Target, a cupin domain-containing protein from Bradyrhizobium: MKFAYLGSVIMLLAAPLRAGENGIVEKPILSTSTTAIDQPLVLSLDDPQVTVSVYEIRPGTVLPEHQHKYPRYGYVLSGQLRVTYTATGRSDVYGPGDFVVEAIERWHTGRAEGLEPVKLLVIDQVERGQKNIDIRK

Starting binder, a 79-residue minibinder: NKERYWIIRIEDKDGEENYNFLAIDEDFGLTEEELDQAVEEFVEDIREALEEGGELGVNITAREATHEEYIEKMREQYQ

A model of the two together, with the target as the first chain:
Amino acid sequence: MKFAYLGSVIMLLAAPLRAGENGIVEKPILSTSTTAIDQPLVLSLDDPQVTVSVYEIRPGTVLPEHQHKYPRYGYVLSGQLRVTYTATGRSDVYGPGDFVVEAIERWHTGRAEGLEPVKLLVIDQVERGQKNIDIRK
Amino acid sequence: NKERYWIIRIEDKDGEENYNFLAIDEDFGLTEEELDQAVEEFVEDIREALEEGGELGVNITAREATHEEYIEKMREQYQ
Repeated sequence: MKFAYLGSVIMLLAAPLRAGENGIVEKPILSTSTTAIDQPLVLSLDDPQVTVSVYEIRPGTVLPEHQHKYPRYGYVLSGQLRVTYTATGRSDVYGPGDFVVEAIERWHTGRAEGLEPVKLLVIDQVERGQKNIDIRK
Repeated sequence: NKERYWIIRIEDKDGEENYNFLAIDEDFGLTEEELDQAVEEFVEDIREALEEGGELGVNITAREATHEEYIEKMREQYQ
């Protein structure tokens, strides 16, 4: 029915009571069910632990080739971070305001490009007490 | 590859050892003096973070390492 389709679009845009009257302006950044390389996102933790850090990465720094067994999310606060996937050579650049759902169990490297330090908010969702970095031998 | 690597040894006053690591892309074009400064600044960043957490009296040294040494030491600490 066209009314349901039209109502959905207008309702999202016209939910003005939330946007105008509540003093909140929502600016969507990302909504996804997949990682940055289109893997299905599967969240199944028995004893979850959330760890949040801010990484500061000086210009020219190279992060070792690594992978993550658990979900990791990144939000770039400043600088330019290049992520390169070893198997495919795919390379993505993330700048301020970009949010990344990191690839799971895929070898990659990172490089801080440009003259500004990379400042990155990192969120890990792991099993309690588990590390979320595996360094390639 | 075209990176240079450092291993940062952190020893508390009881002799307990911990490590940090740094790799810098040679294509970034830092001079030797600028590299030395970057390593010194990284060491100072570590010291400041430890002091903020209440850990004083640490001995921090940096040494340049081969890729193999860098990876092996890192895997030992993070595995």

The site centers on the target strand G60 to V62, with P59, P64, R111 and G114 nearby. Binder strand 2 pairs with it through backbone hydrogen bonds, A23 to target V62 and D25 to target G60. Binder E3 and D25 form salt bridges with target R111, and binder F28 lies against target P59, G60 and G114. On the flanks, binder helix 1 meets target R58, and helix 2 meets target P64 and the loop from K131 to K137.

All structures and binding effects here are computed predictions, not experimental measurements. Each variant is built on and compared with the reference, the leading design at that point, initially the starting binder.

## Variant 1: helix 2

Y70K+Q77L+Y78M is expected to reduce affinity, so the reference stands. The binder's two tyrosines only graze the target, Y70 at V62 and P64, and Y78 at K131 and I133, while the Q77 backbone hydrogen-bonds to target K131. The variant cannot be placed reliably, leaving no new contacts to explain the loss.

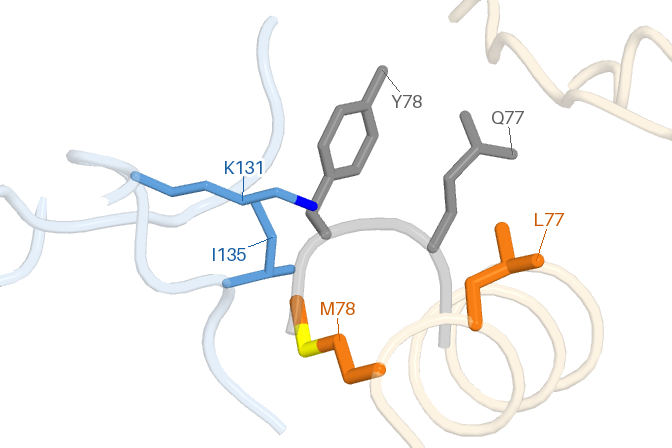
Y78M and Q77L overlaid on the reference pose near target K131 and I135, with old side chains gray, new ones orange and target residues blue. In every panel, a dashed line is a polar contact in that particular model; the discussion ignores those that don't recur across predictions.

## Variant 2: positions 30 and 74

L30Y+M74L is expected to enhance affinity greatly and becomes the reference. Binder L30 has no lasting contact, whereas Y30 rests against target P59 and hydrogen-bonds to its backbone. Tyrosine suits such a spot, offering a flat ring for the proline and a hydroxyl for the backbone. Binder L74 keeps methionine's contacts with target P64 and I135. Binder I24 also gains contact with target G60, and binder Y78 with target I133 and I135. Y30 is a plausible source of the gain, but neither change is tested alone.

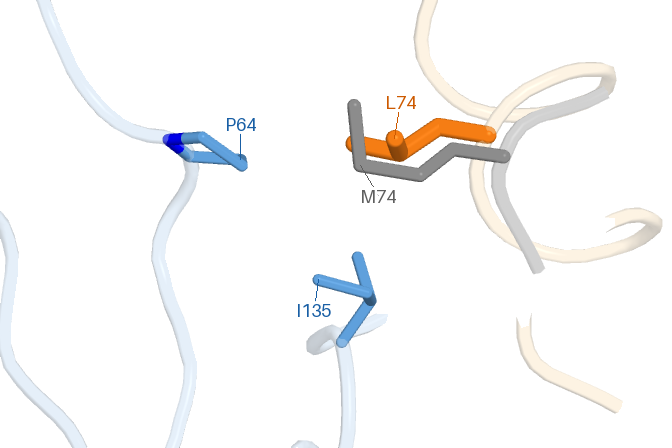
M74L beside target P64 and I135.

## Variant 3: the N-terminus

N1F+E3M is expected to hurt badly and is dropped. Binder F1 merely brushes target R111, where N1 makes no regular contact. Binder M3 still touches target V62 but cannot form glutamate's salt bridge with R111. Farther away, binder I24 gains target T61, while binder R75 loses its hydrogen bond and packing with target I135. That distant loss may matter, though the contacts do not show which change causes it.

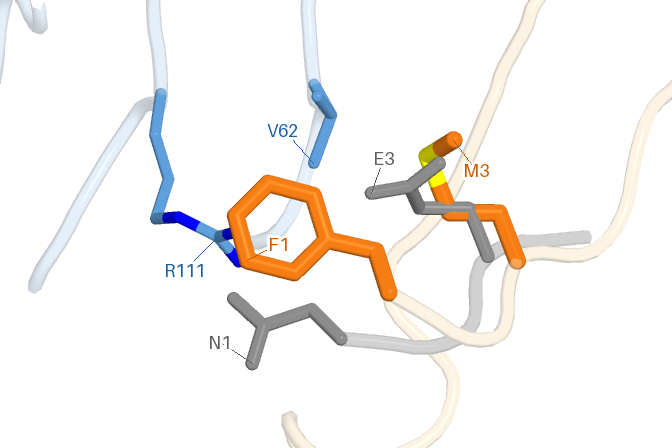
E3M and N1F with target V62 and R111.

## Variant 4: position 45

D45K is expected to leave affinity about the same, and the reference is kept. Binder D45 pairs with target R58, whereas K45 pairs with target E56, and binder A38 gains contact with R58. With both charges available on this part of the target, the reversal appears to trade one salt bridge for another.

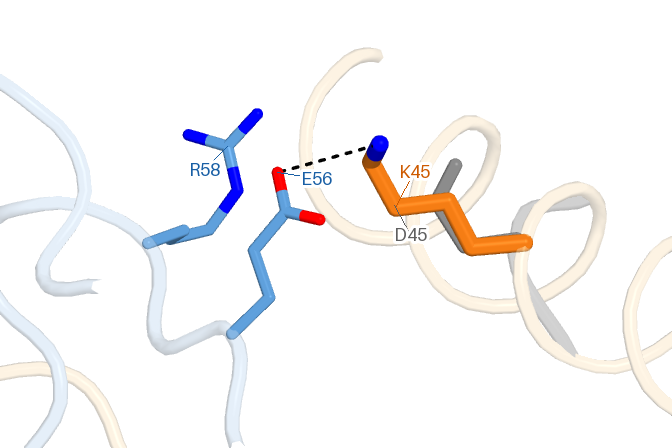
D45K near target E56 and R58.

## Variant 5: strand 2 and helix 1

I24T+D25W+A38Q is expected to reduce affinity sharply and is discarded. In the reference, binder I24 lies against target G60, D25 bonds to target G60 and R111, and A38 just reaches target R58. No dependable pose emerges for the variant. Tryptophan removes the charge facing R111 and adds bulk at the strand pairing, a possible cause among the three changes.

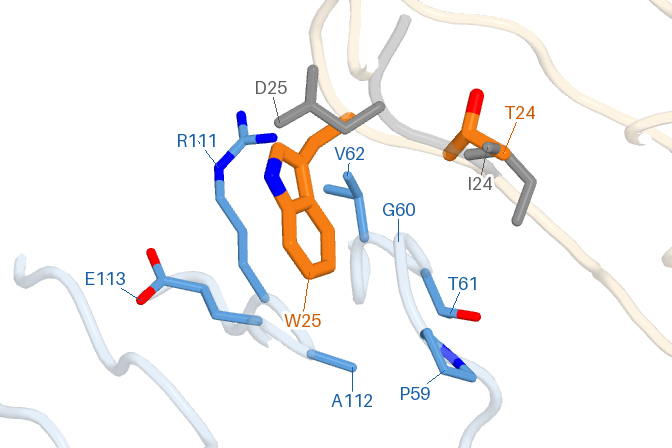
D25W and I24T overlaid on the reference pose beside target P59 to V62 and R111 to E113.

## Variant 6: position 22

L22Q is expected to help, and it joins the reference. Binder L22 scarcely reaches target T61, but Q22 hydrogen-bonds to it. An amide can partner a threonine in a way leucine cannot, which probably explains the gain. At target R58, binder A38 gains contact while binder D45 loses its salt bridge.

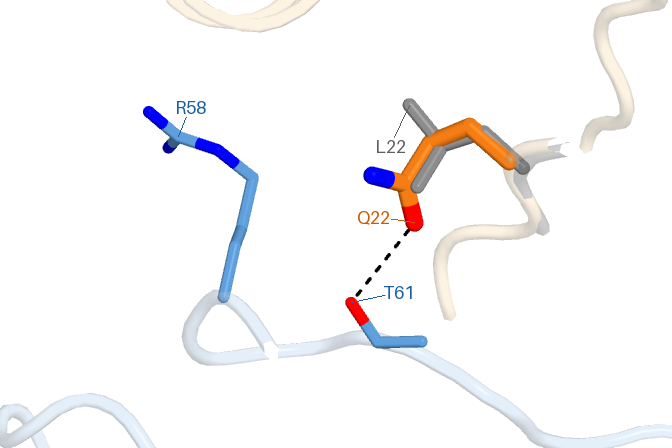
L22Q with target T61 and R58.

## Variant 7: positions 22 and 38

Q22L+A38L is expected to reduce affinity and is not kept. Restoring leucine at binder position 22 gives up the hydrogen bond to target T61, consistent with the previous result. Binder L38 touches target R58, as alanine already does. Binder D45 regains its bridge to R58, and binder N1 loses a contact it has in the reference with target R111.

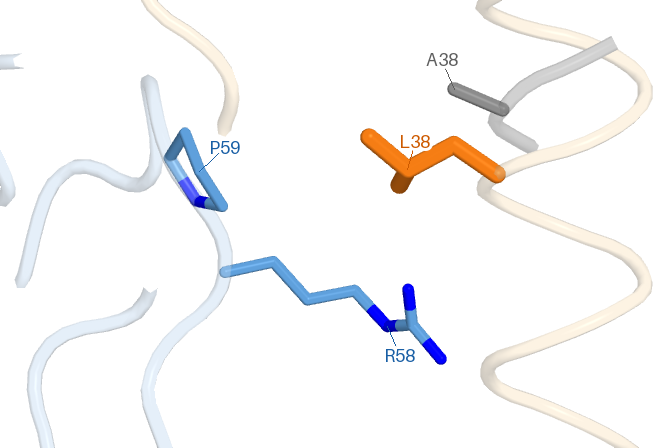
A38L next to target R58 and P59.

## Variant 8: strand 2 and helix 2

For D25E+Y70L+Y78M, a large reduction in affinity is expected, and the reference stays. The variant's binding mode is uncertain. Glutamate keeps the charge of binder D25 but lengthens its reach toward target R111. Binder Y70 is marginal to the interface, whereas Y78 covers target I133 and I135 and bonds to target K131 through its backbone. Either altered salt-bridge geometry or the lost rings could contribute.

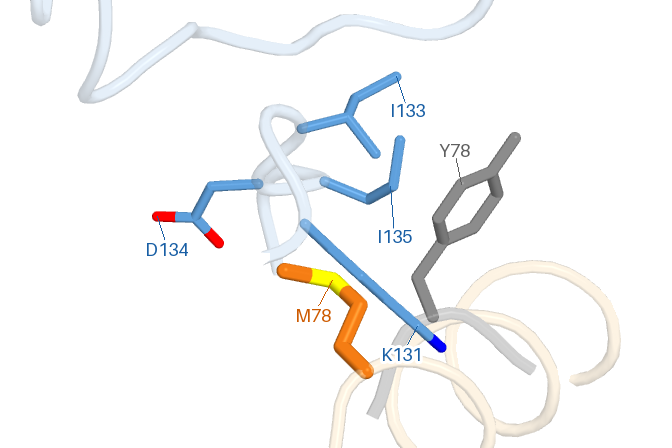
Y78M with target K131, I133, D134 and I135.

## Variant 9: both helices

A38P+R75A is expected to hurt severely and is set aside, with no trustworthy pose. Binder A38 touches target R58, and proline there may distort helix 1. Binder R75 hydrogen-bonds to the backbone of target I135 and lies along I135 and K137. Alanine would relieve the like-charge approach to K137, but is too short to replace those contacts.

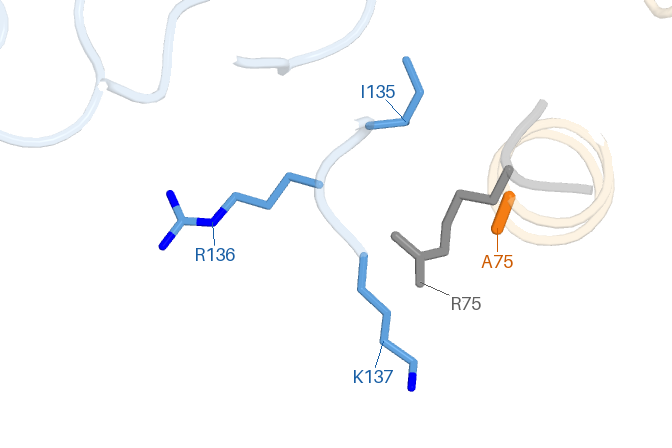
R75A overlaid on the reference pose near target I135, R136 and K137.

## Variant 10: position 77

Q77E is expected neither to help nor to hurt, so binder Q77 remains. Both residues only skim target K131. The added negative charge forms no salt bridge with that lysine, which may be why it brings nothing.

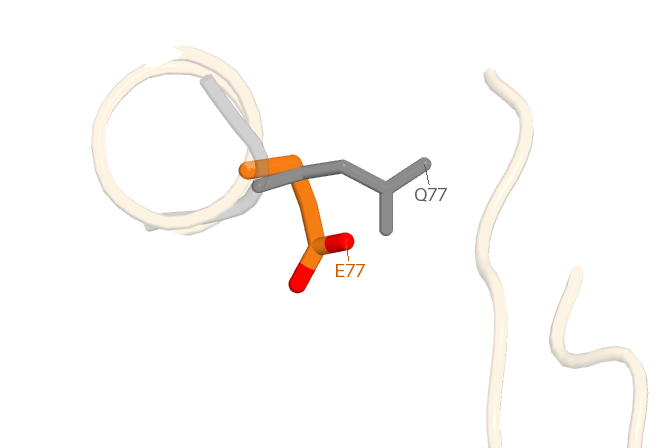
Q77E, with no target residue close enough to be drawn.

## Variant 11: positions 3 and 28

With E3I+F28Y, affinity is expected to hold roughly steady, and the reference is unchanged. Binder I3 keeps contact with target V62 but gives up the bridge to target R111, which binder N1 also leaves. Binder Y28 preserves phenylalanine's contacts with target P59, G60 and G114 and adds a hydrogen bond to the G114 backbone. The changes could offset each other, or each could be neutral.

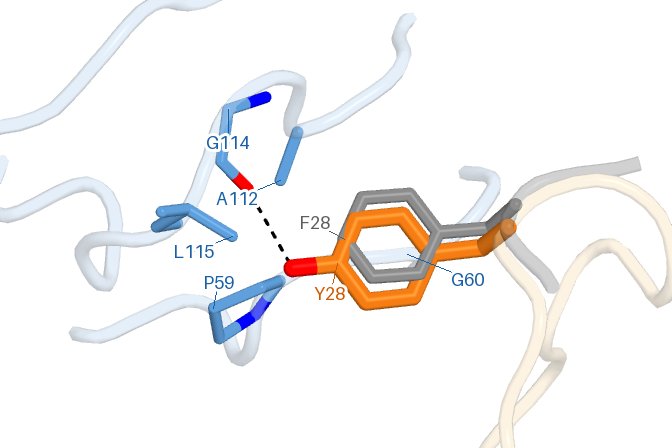
F28Y among target P59, G60, A112, G114 and L115.

## Variant 12: positions 3, 25 and 30

E3R+D25R+Y30S is expected to reduce affinity greatly and is not carried forward. No convincing complex is obtained. Both binder acids that pair with target R111 become arginines, which would be likely to repel it. Serine also lacks the ring and reach with which binder Y30 engages target P59. Their separate shares are unknown.

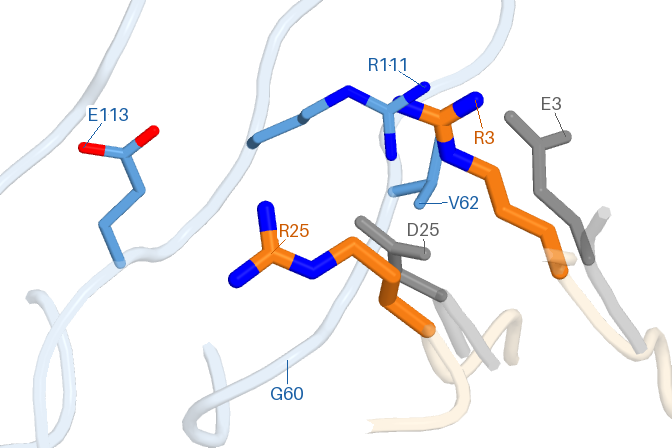
D25R and E3R overlaid on the reference pose near target G60, V62, R111 and E113.

## Variant 13: position 28

F28H is expected to hurt, so phenylalanine stays. Binder H28 still meets target P59 and G60 but no longer G114, and binder N1 loses target R111. The smaller, more polar ring seems to cover this proline and glycine surface less well than phenylalanine or tyrosine.

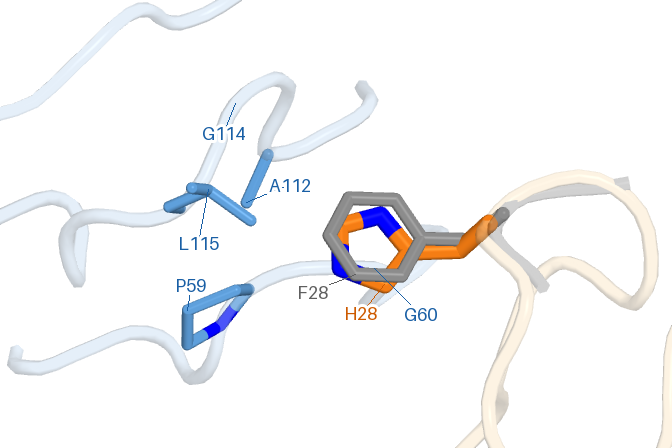
F28H among target P59, G60, A112, G114 and L115.

## Variant 14: position 3

E3I alone is expected to make little difference and is not adopted. Binder I3 touches target V62 without bridging to target R111. Binder N1 loses R111 too, and at target R58 the binder D45 bridge returns as A38 loses contact. The E3 salt bridge thus appears dispensable, perhaps because binder D25 still pairs with R111. By inference, F28Y in variant 11 is also near neutral.

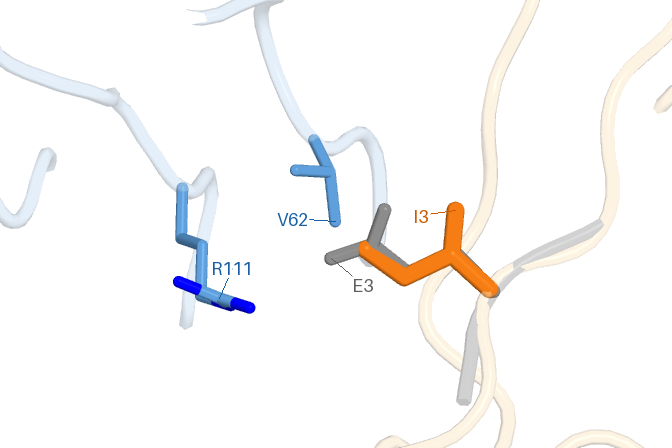
E3I with target V62 and R111.

## Variant 15: positions 23, 74 and 78

A steep reduction in affinity is expected from A23F+L74I+Y78A, which is abandoned. Its pose is unresolved. Binder A23 sits against target V62 in the strand pairing, where phenylalanine may not fit. Isoleucine alters the shape that binder L74 presents to target P64, and alanine removes the Y78 ring from target I133 and I135. Any of these could be responsible.

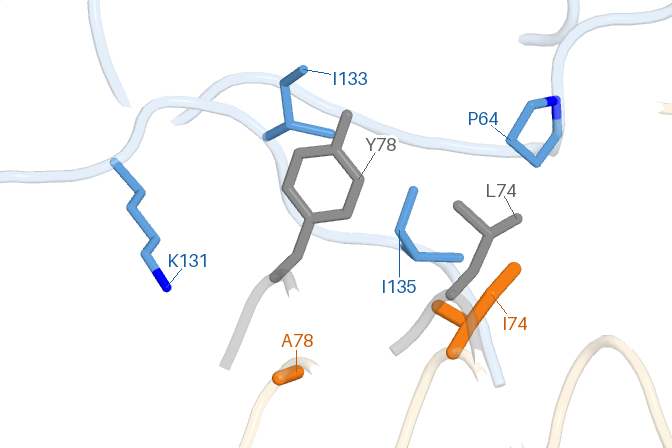
Y78A and L74I overlaid on the reference pose near target P64, K131, I133 and I135.

## Variant 16: position 68

E68D is expected to have essentially no effect on affinity, and the reference stands. Neither acid at this position of binder helix 2 makes a sustained target contact, so shortening it probably leaves the interface undisturbed.

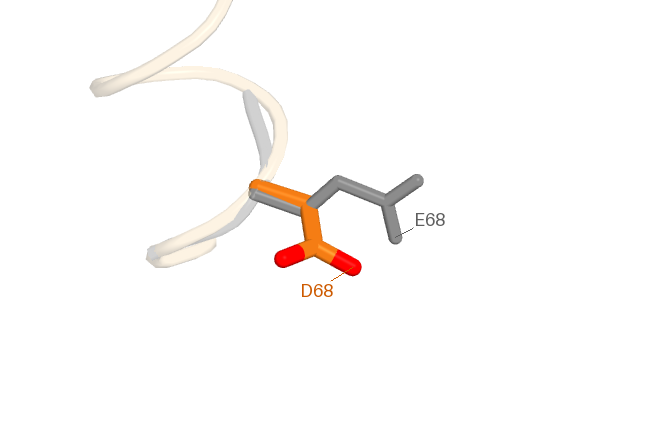
E68D, with no target residue near enough to appear.

## Variant 17: positions 3 and 77

E3D+Q77V is expected to reduce affinity and is dropped. Binder D3 retains both target V62 and the R111 bridge, and binder V77, like glutamine, grazes target K131. Binder N1 loses R111, but that also happens in neutral variants. The contacts do not explain this result.

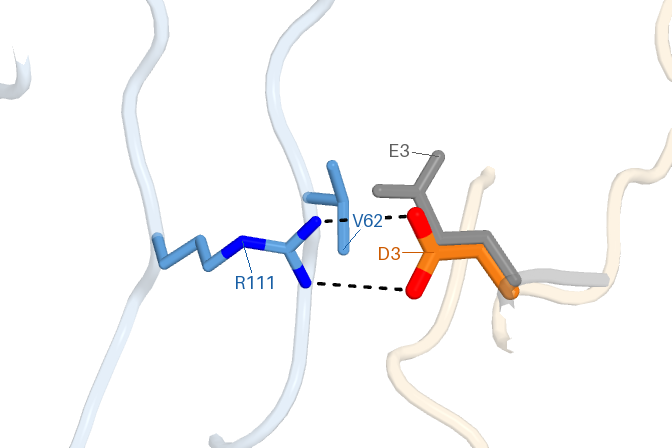
E3D with target V62 and R111.

## Variant 18: strand 2

Q22H+I24L is expected to hurt considerably, and the reference is retained. Binder H22 touches target T61 without glutamine's hydrogen bond. Binder L24 only skims target P59 to V62, where isoleucine sits against G60. Binder Y30 loses its packing with target P59 and A38 with target R58, although the D45 bridge returns. Together these suggest a looser fit along the central strand.

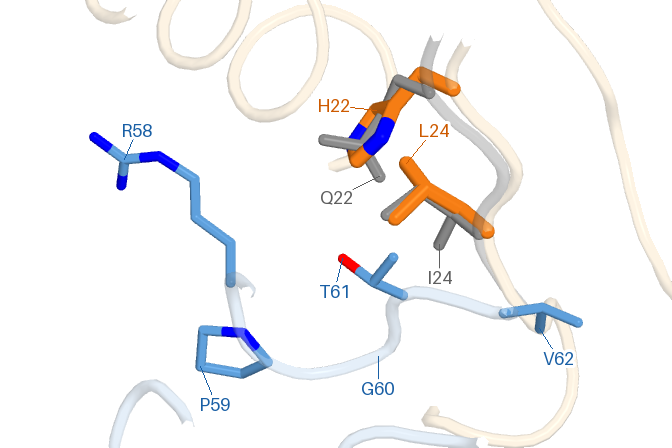
I24L and Q22H along target R58 to V62.

## Variant 19: positions 3, 45 and 56

E3V+D45K+L56Y is expected to enhance affinity and becomes the reference. Binder V3 keeps target V62, while positions 1 and 3 both let go of target R111. Binder K45 bridges to target E56, where D45 has no consistent partner. The binder's own position 56 makes no stable contact as leucine or tyrosine. The new bridge may contribute, but D45K alone is neutral on an earlier reference, so no single change can be credited.

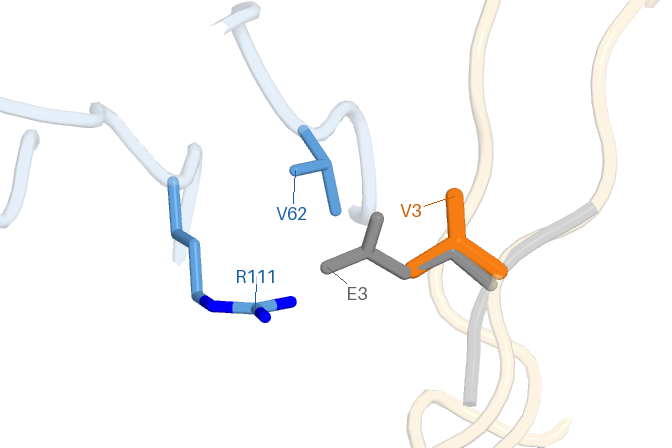
E3V with target V62 and R111.

## The resulting design

The best design overall carries E3V+L22Q+L30Y+D45K+L56Y+M74L. It is expected to bind much more strongly than the starting binder, and its interface is modelled with confidence.

Final sequence: NKVRYWIIRIEDKDGEENYNFQAIDEDFGYTEEELDQAVEEFVEKIREALEEGGEYGVNITAREATHEEYIEKLREQYQ

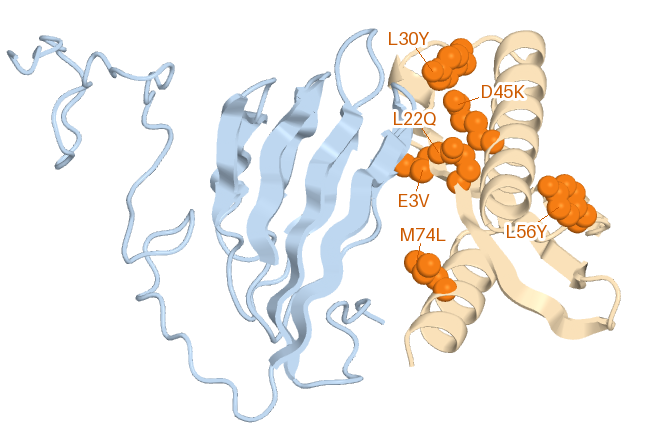
The whole final complex, with the target pale blue, the binder pale orange and side chains that differ from the start as orange spheres.

## What the target wants

The predictions favor a binder strand paired with target G60 to V62: glutamine at position 22 to hydrogen-bond with target T61, a small A23, a branched I24, and D25 facing target R111. Beside it they favor aromatic rings, phenylalanine or tyrosine at binder position 28 over target P59, G60 and G114, and tyrosine at 30 against P59.

On the flanks, the favored design sets binder A38 and E41 against target R58, and binder K45 against target E56. Binder L74 and Y78 cover the hydrophobic target residues P64, I133 and I135, with binder R75 bonding to the I135 backbone. Binder position 3 accepts valine or isoleucine against target V62 and need not be charged.

The predictions argue most directly against leucine at binder position 22 and histidine at 28. They also discourage replacing binder A23, I24, D25, Y30, R75 or Y78, placing positive charge opposite target R111, or putting proline in helix 1, although that evidence comes only from combined changes.